# Side-chain replacements in a minibinder for a DUF1273 protein

The target is a DUF1273 domain-containing protein from Bacillota.

Target sequence: MVCAFTGHRPEHLPWRTDETDARCAALKAVLQREVSALYQRGFSAFLCGMARGCDLYFAEAVLALRDAGELPDANLTAMLPCPSQAARWDAKTLDRYRQILARCDEVRVLEAEYSPGCMLRRNRAMVDAADVLLTVFDGSEGGTAATIRYAKRRGTEIVPVWL

Starting binder sequence: HPLTPRERRKQELQAEINQLQRELVGVLSKILDVLDEQGDLRRYMPGTGAGRRRMRQLKARLRELEAEKQALAVELKAVHQEKAAL

Computed backbone of the complex, before any changes:
Amino acid sequence: MVCAFTGHRPEHLPWRTDETDARCAALKAVLQREVSALYQRGFSAFLCGMARGCDLYFAEAVLALRDAGELPDANLTAMLPCPSQAARWDAKTLDRYRQILARCDEVRVLEAEYSPGCMLRRNRAMVDAADVLLTVFDGSEGGTAATIRYAKRRGTEIVPVWL
Amino acid sequence: HPLTPRERRKQELQAEINQLQRELVGVLSKILDVLDEQGDLRRYMPGTGAGRRRMRQLKARLRELEAEKQALAVELKAVHQEKAAL
């Protein structure tokens, strides 16, 4: 079974980019617990959009559990909207992104170049391929809400992690 | 082997977690419905007295839903902590 993820970018998090905040550590712990629970339910394929913020937390949670031997046959697939998603990111975040990509079992690039709406089309492609959507959501309008609406219309199971 | 009391308690706590998660999904759906109606009001009834009254009702509804979500999240955290301690 396939799990896709959606969640907020750092600008919408109470701690922004300060990952030393205890609330960030608590969220990362919840993500590991939820990924482990999904794996025990038979979810062994994990799809990540690799956007800044919660997407990277999710990818790292999957990899950390796999490193610990808790997900021995789990696959992590990066679903990139275009080759240039990270083109304007700072060097530290870009390095983190590349390190995660190097550890993915598959990297899929959906469109040959950036175009308006490509992020939304990437999110919909992940939901279309998924049996469950794991989401970090604060209840506000934006790309996360739009992806959840799409999953709801599709009848996809939703596992919310509320901020 | 028959379940030990510890194993039986873990199963009971897991059932509570599953129920709380279903309730949180229900709150999520209600919040999205309110957000959709707010969007419709802004698009189709901007500046009307009826539109402003309904917007106030929807804002009050969101506050109620946030309180419900927070209470469920606190309870879910507590159940997870009890299960982890077993």
């Amino acid at each position: 079974m396939v799990c896709a993820f959606t969640g907020h970018r750092p600008e919408h998090l109470p701690w922004r980019t300060d990952e030393t905040d205890a609330r960030c550590a608590a969220l990362k712990a919840v993500l590991q617990r939820e990924v482990s629970a999904l794996y025990q339910r038979g979810f062994s394929a994990f799809l990540c959009g690799m956007a800044r913020g919660c997407d990277l937390y999710f990818a790292e949670a999957v990899l950390a559990l796999r490193d610990a031997g808790e997900l021995p046959d789990a696959n992590l697939t990066a679903m990139l909207p275009c080759p240039s998603q990270a083109a304007r990111w700072d060097a530290k975040t870009l390095d983190r992104y590349r390190q995660i990509l190097a550890r993915c079992d598959e990297v899929r690039v959906l469109e040959a170049e950036y175009s308006p709406g490509c992020m939304l089309r990437r999110n919909r492609a992940m939901v279309d391929a998924a049996d469950v959507l794991l989401t970090v959501f604060d209840g506000s309008e934006g790309g996360t809400a739009a992806t959840i609406r799409y999953a709801k219309r599709r009848g996809t199971e939703i596992v919310p992690v509320w901020l | 082997h028959p379940l030990t009391p510890r194993e039986r308690r873990k199963q009971e706590l897991q059932a509570e977690i599953n129920q709380l998660q279903r309730e949180l999904v229900g709150v999520l759906s209600k919040i999205l419905d309110v957000l959709d109606e707010q969007g419709d009001l802004r698009r189709y009834m901007p500046g009307t007295g009826a539109g402003r009254r309904r917007m106030r009702q929807l804002k009050a509804r969101l506050r109620e839903l946030e309180a419900e979500k927070q209470a469920l999240a606190v309870e879910l955290k507590a159940v997870h902590q009890e299960k982890a301690a077993l």

All structures and binding changes described here are computed predictions, not laboratory measurements.

## Step 1. K69H

The replacement K69H is predicted to hurt binding badly. In the parent sequence, Lys69 on the binder's second helix lies against target Trp162 and hydrogen-bonds to the backbone of target Leu163. With histidine, the binder cannot be placed reliably. A rigid imidazole ring may fit poorly beside the tryptophan, where a flexible chain can adapt. Lys69 is kept.

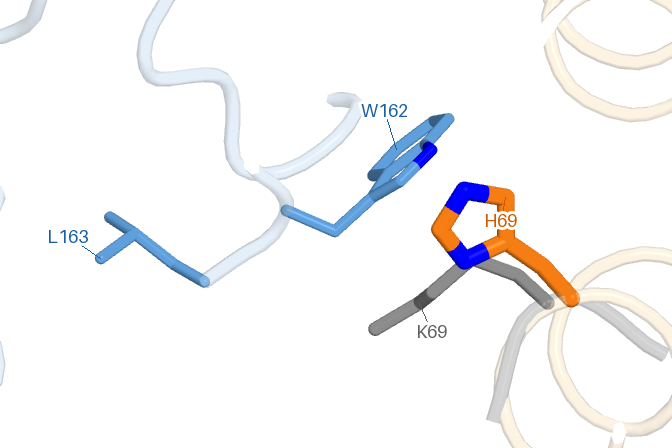
K69H laid onto the parent's pose near target Trp162 and Leu163, with the old side chain gray, the new one orange and target residues blue. In every panel, a dashed line is a polar contact in that particular model; only those that persist from model to model count as bonds in the text.

## Step 2. L28V

Modelled binding deteriorates sharply after L28V. Leu28, on the binder's first helix, sits in a hydrophobic patch formed by target Phe137, Ile148, Ile158 and Trp162. The valine variant yields no dependable complex. Valine is also nonpolar, but it is shorter and less suited to a helix, so it probably fills the patch poorly. The parent sequence stands.

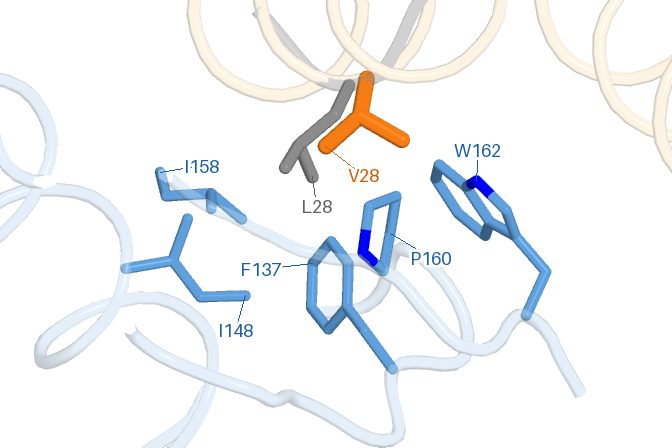
L28V overlaid on the parent's pose, with target Phe137, Ile148, Ile158, Pro160 and Trp162.

## Step 3. L28A

After L28A, the predicted affinity is much lower, and the replacement is dropped. Again the binder has no well-defined position on the target. Alanine offers only a methyl group where leucine reaches the target's aromatic and aliphatic side chains. Since alanine favors helices, the result suggests that lost nonpolar bulk matters more here than helix stability.

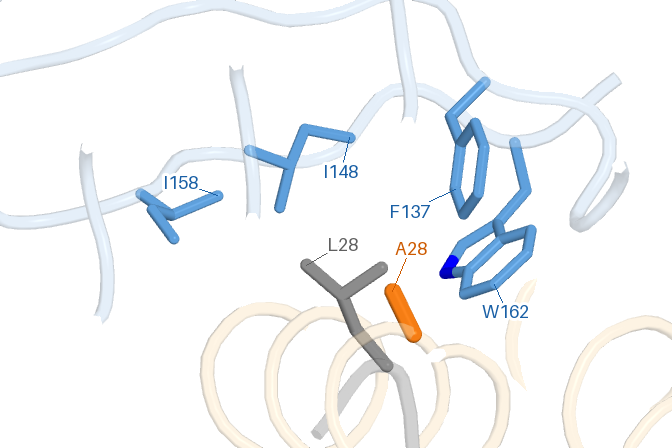
L28A overlaid on the parent's pose, with target Phe137, Ile148, Ile158 and Trp162.

## Step 4. Q21V

Once Q21V is introduced, the design is expected to be a far weaker binder. Gln21, on the binder's first helix, only grazes target Glu34, Val159 and Pro160, yet the variant has no trustworthy docked arrangement. Such light contacts do not explain so large a loss, though valine's branching next to the helical backbone may contribute. Gln21 stays.

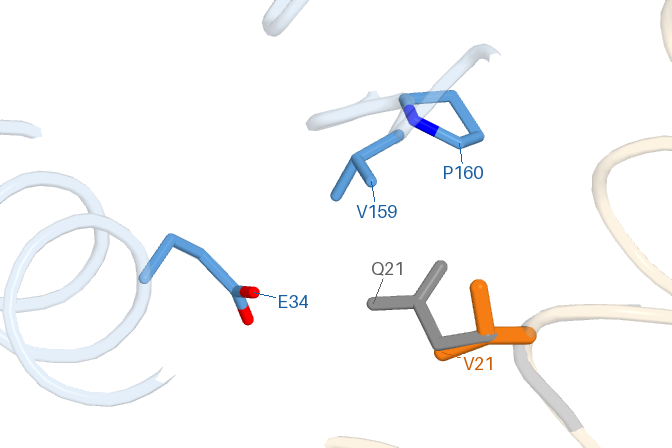
Q21V laid onto the parent's pose beside target Glu34, Val159 and Pro160.

## Step 5. L35K

The binder is altered by L35K, and its predicted grip on the target loosens. Leu35, on the binder's first helix, rests against target Glu141. A lysine might seem a natural partner for that acid, but the modelled complex is too uncertain to show any pairing. Target Arg149 is also nearby and could oppose a positive charge. The parent sequence is unchanged.

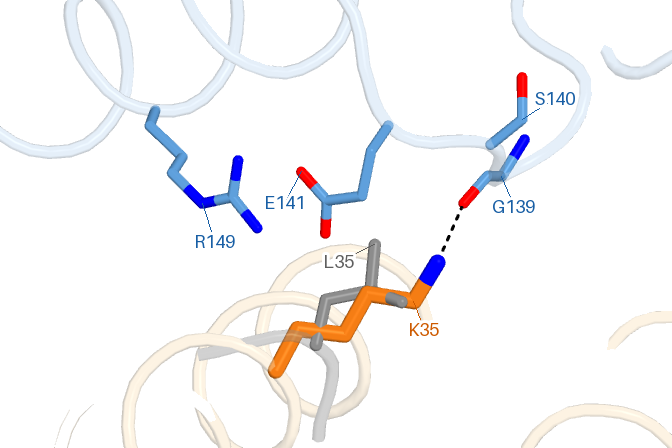
L35K with target Gly139, Ser140, Glu141 and Arg149.

## Step 6. K77E

Taken on its own, K77E appears to favor binding strongly in the prediction. Lys77, on the binder's second helix, has no consistent partner, whereas Glu77 forms a salt bridge with target Arg33. Elsewhere, binder Asp36 no longer sits close to the like charge of target Glu141. The gain most plausibly comes from presenting the arginine with a complementary charge. K77E enters the parent sequence.

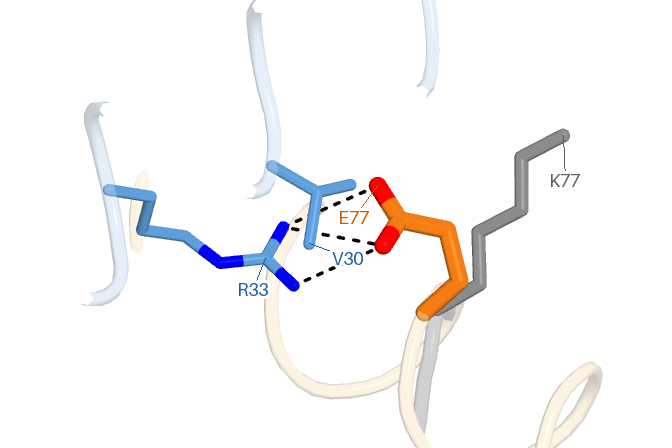
K77E with target Val30 and Arg33.

## Step 7. E66K

E66K seems to help binding, as computed. Glu66, on the binder's second helix, makes only glancing contact with target Asp138, and Lys66 brushes both that residue and target Gly139. No salt bridge appears, so the benefit may be a looser electrostatic one, with a positive charge replacing a negative one beside an acidic loop. E66K is carried forward with K77E.

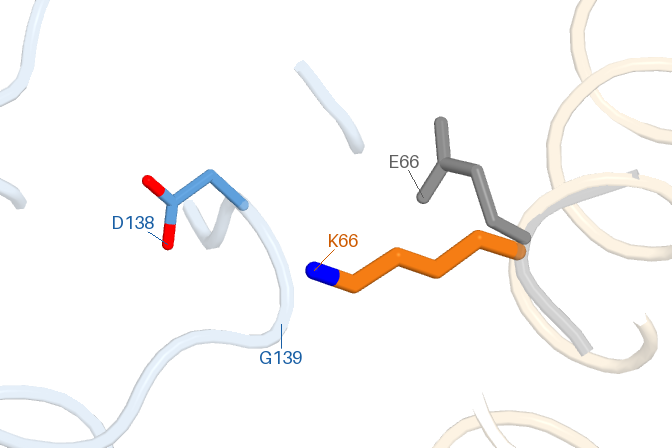
E66K with target Asp138 and Gly139.

## Step 8. L28F

Predicted binding deteriorates after L28F. The new ring lies against target Phe137 and Pro160, and the surrounding contacts shift. Binder Gln21 and Leu24 now meet target Pro160, and binder Val25 meets target Ile158, but binder Ile31 and Lys69 both lose target Trp162. The ring is perhaps too broad and rigid to fit without disturbing the packing around that tryptophan. Leu28 is retained.

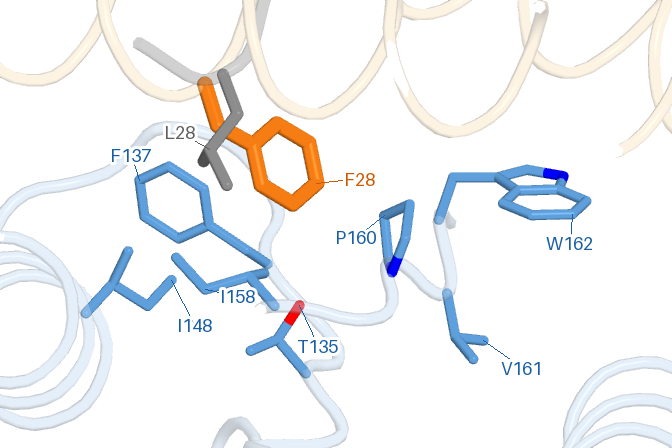
L28F among target residues including Phe137, Ile148, Ile158, Pro160 and Trp162.

## Step 9. H80W

After H80W, the computed affinity is lower. His80, on the binder's second helix, both leans on target Arg33 and hydrogen-bonds to it. Tryptophan preserves the packing but loses the bond. Histidine has a ring nitrogen that can accept a hydrogen bond from arginine, while tryptophan's can only donate, which may account for the difference. His80 remains.

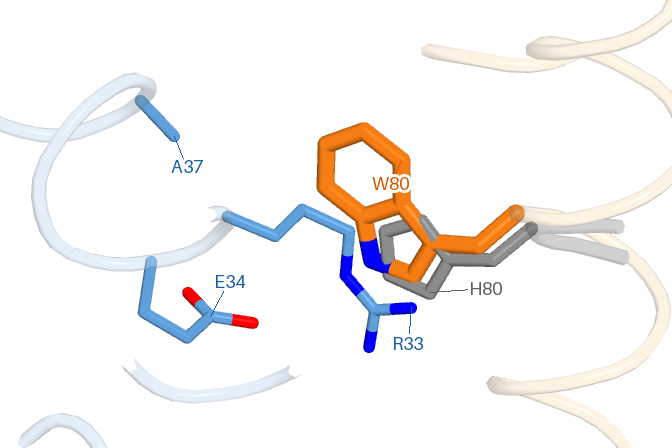
H80W with target Arg33, Glu34 and Ala37.

## Step 10. L35Q

With L35Q in place, the design is predicted to become a much weaker binder. In the current parent sequence, Leu35 only skims target Gly139, Ser140, Glu141, Ala145 and Arg149. Glutamine hydrogen-bonds to the Gly139 backbone and to Arg149, and rests against Glu141. However, binder Leu28 loses target Ile158, and binder Leu32 loses target Ala145. The new bonds, which must compete with water, apparently fail to repay the lost hydrophobic packing. The replacement is set aside.

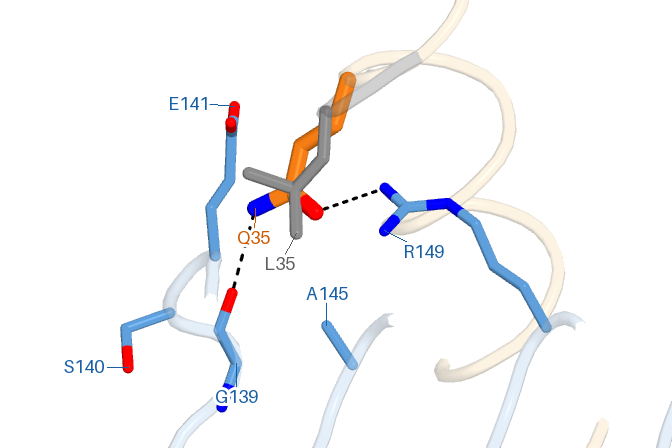
L35Q with target Gly139, Ser140, Glu141, Ala145 and Arg149.

## Step 11. L32W

The binder is altered by L32W, which greatly loosens its modelled grip. Leu32, on the binder's first helix, nestles among target Phe137, Ala145, Ile148 and Lys152. No convincing complex emerges with tryptophan. The likely reason is crowding, because an indole needs far more room than a leucine in a site already lined by side chains. Leu32 is kept.

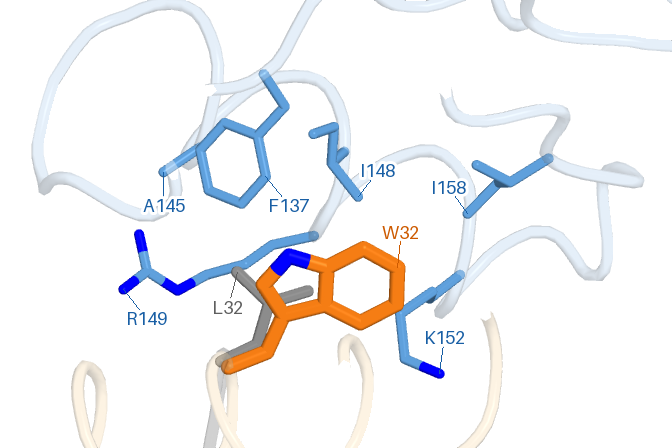
L32W laid onto the parent's pose, with target Phe137, Ala145, Ile148, Arg149, Lys152 and Ile158.

## Step 12. K69A

By itself, K69A is predicted to favor binding. Alanine gives up the hydrogen bond to the backbone of target Leu163 but still touches target Trp162. Binder Lys66 now lies against that tryptophan too, binder Leu24 gains target Pro160, and binder Ile31 gains target Phe137, although binder Leu28 loses target Ile148 and Ile158.

A small side chain may let the helices settle around Trp162 in a way that the histidine ring of step 1, tried in an earlier parent, would obstruct. K69A joins the parent sequence.

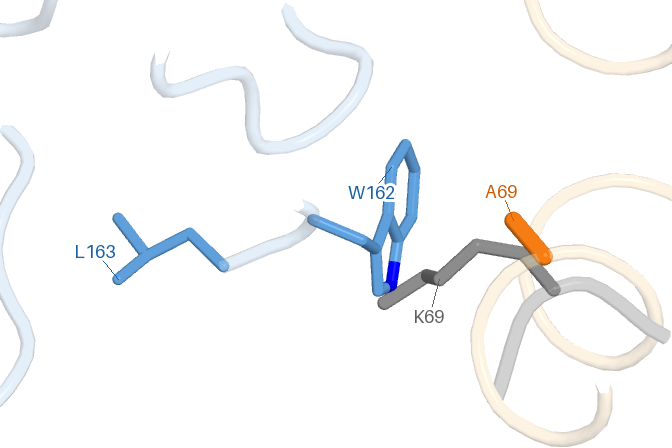
K69A with target Trp162 and Leu163.

## Step 13. K66R

K66R seems to matter little for predicted binding. Binder Lys66 lies against target Gly139 and Trp162. Arginine keeps the tryptophan contact and hydrogen-bonds to the Gly139 backbone, while binder Ile31 loses target Phe137. Either long, positively charged side chain appears to suit this position, and the parent sequence keeps lysine.

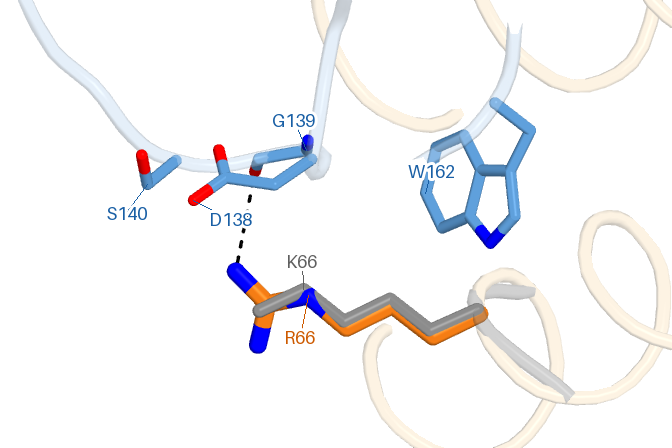
K66R with target Asp138, Gly139, Ser140 and Trp162.

## Step 14. L28M

Computed binding remains comparable after L28M. Methionine retains leucine's contacts with target Phe137 and Trp162 and adds target Pro160. Binder Gln21 also gains Pro160 and binder Leu35 gains target Glu141, but binder Gln70 loses its hydrogen bond to Trp162. Methionine plausibly has the reach that valine and alanine lack, with more flexibility than phenylalanine. It is not carried forward.

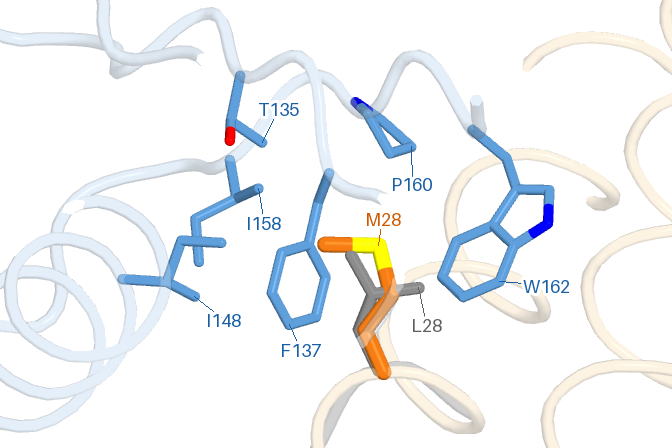
L28M among target residues including Phe137, Ile148, Ile158, Pro160 and Trp162.

## Step 15. E37Q

After E37Q, the expected affinity is about the same. Neither glutamate nor glutamine at this position on the binder's first helix makes lasting contact with the target. Removing a charge away from the interface presumably changes little that the target senses. Glu37 stays.

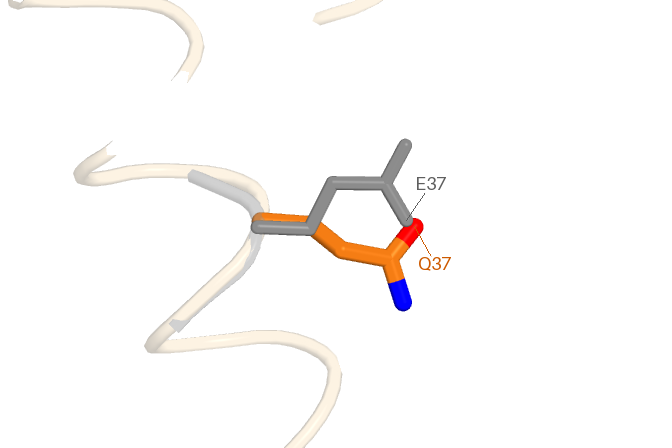
E37Q, with no target residue close enough to be drawn.

## Step 16. Q21F

Once Q21F is introduced, the design is modelled as neither a tighter nor a weaker binder. Where glutamine only fringes the target, phenylalanine settles against target Val159 and Pro160, and binder Leu28 also gains Pro160. The added contact brings no evident advantage. It does suggest that nonpolar character alone is not the trouble with valine in step 4, although the parent sequence has since changed. Gln21 is retained.

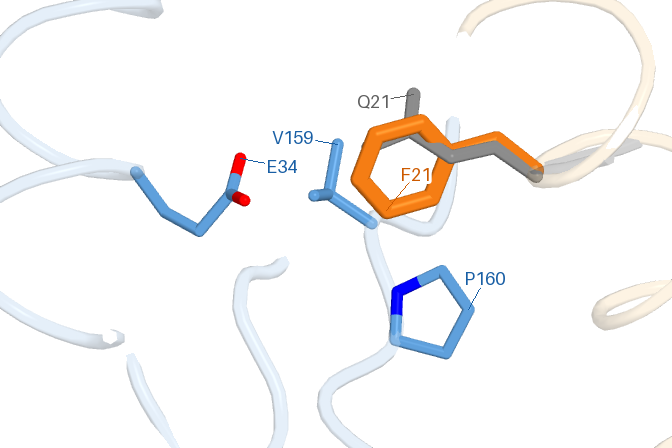
Q21F with target Glu34, Val159 and Pro160.

## The resulting design

The best design of the series carries K77E, E66K and K69A, and is predicted to bind far better than the start, with a confidently modelled interface.

Final binder sequence: HPLTPRERRKQELQAEINQLQRELVGVLSKILDVLDEQGDLRRYMPGTGAGRRRMRQLKARLRELKAEAQALAVELEAVHQEKAAL

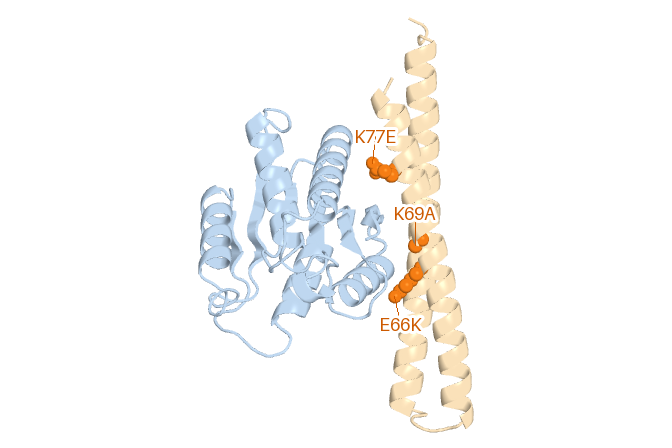
The whole final complex, with the target pale blue, the binder pale orange and the side chains from E66K, K69A and K77E as orange spheres.

## What the target asks of a binder

The predictions favor an aliphatic face on the binder's first helix, where Leu24, Val25, Leu28, Ile31 and Leu32 cover the target surface around Phe137, Ile148, Ile158, Pro160 and Trp162. Position 28 suits leucine or methionine, and positions 32 and 35 do best with leucine among the residues tried. At the margin, binder Ser29 hydrogen-bonds to target Lys152, and binder Asp36 pairs with target Arg149 despite lying near target Glu141 again. Neither binder position is varied here.

On the second helix, they favor alanine at 69 and lysine or arginine at 66, which join binder Gln70 and Ala73 around target Trp162. Target Arg33 is best served by glutamate at binder position 77 and a hydrogen-bonding histidine at 80.

The predictions disfavor shortening binder Leu28, placing bulky rings at 28, 32 or 80, and introducing histidine at 69, valine at 21, or lysine or glutamine at 35. They also caution against adding hydrogen bonds at the expense of hydrophobic packing.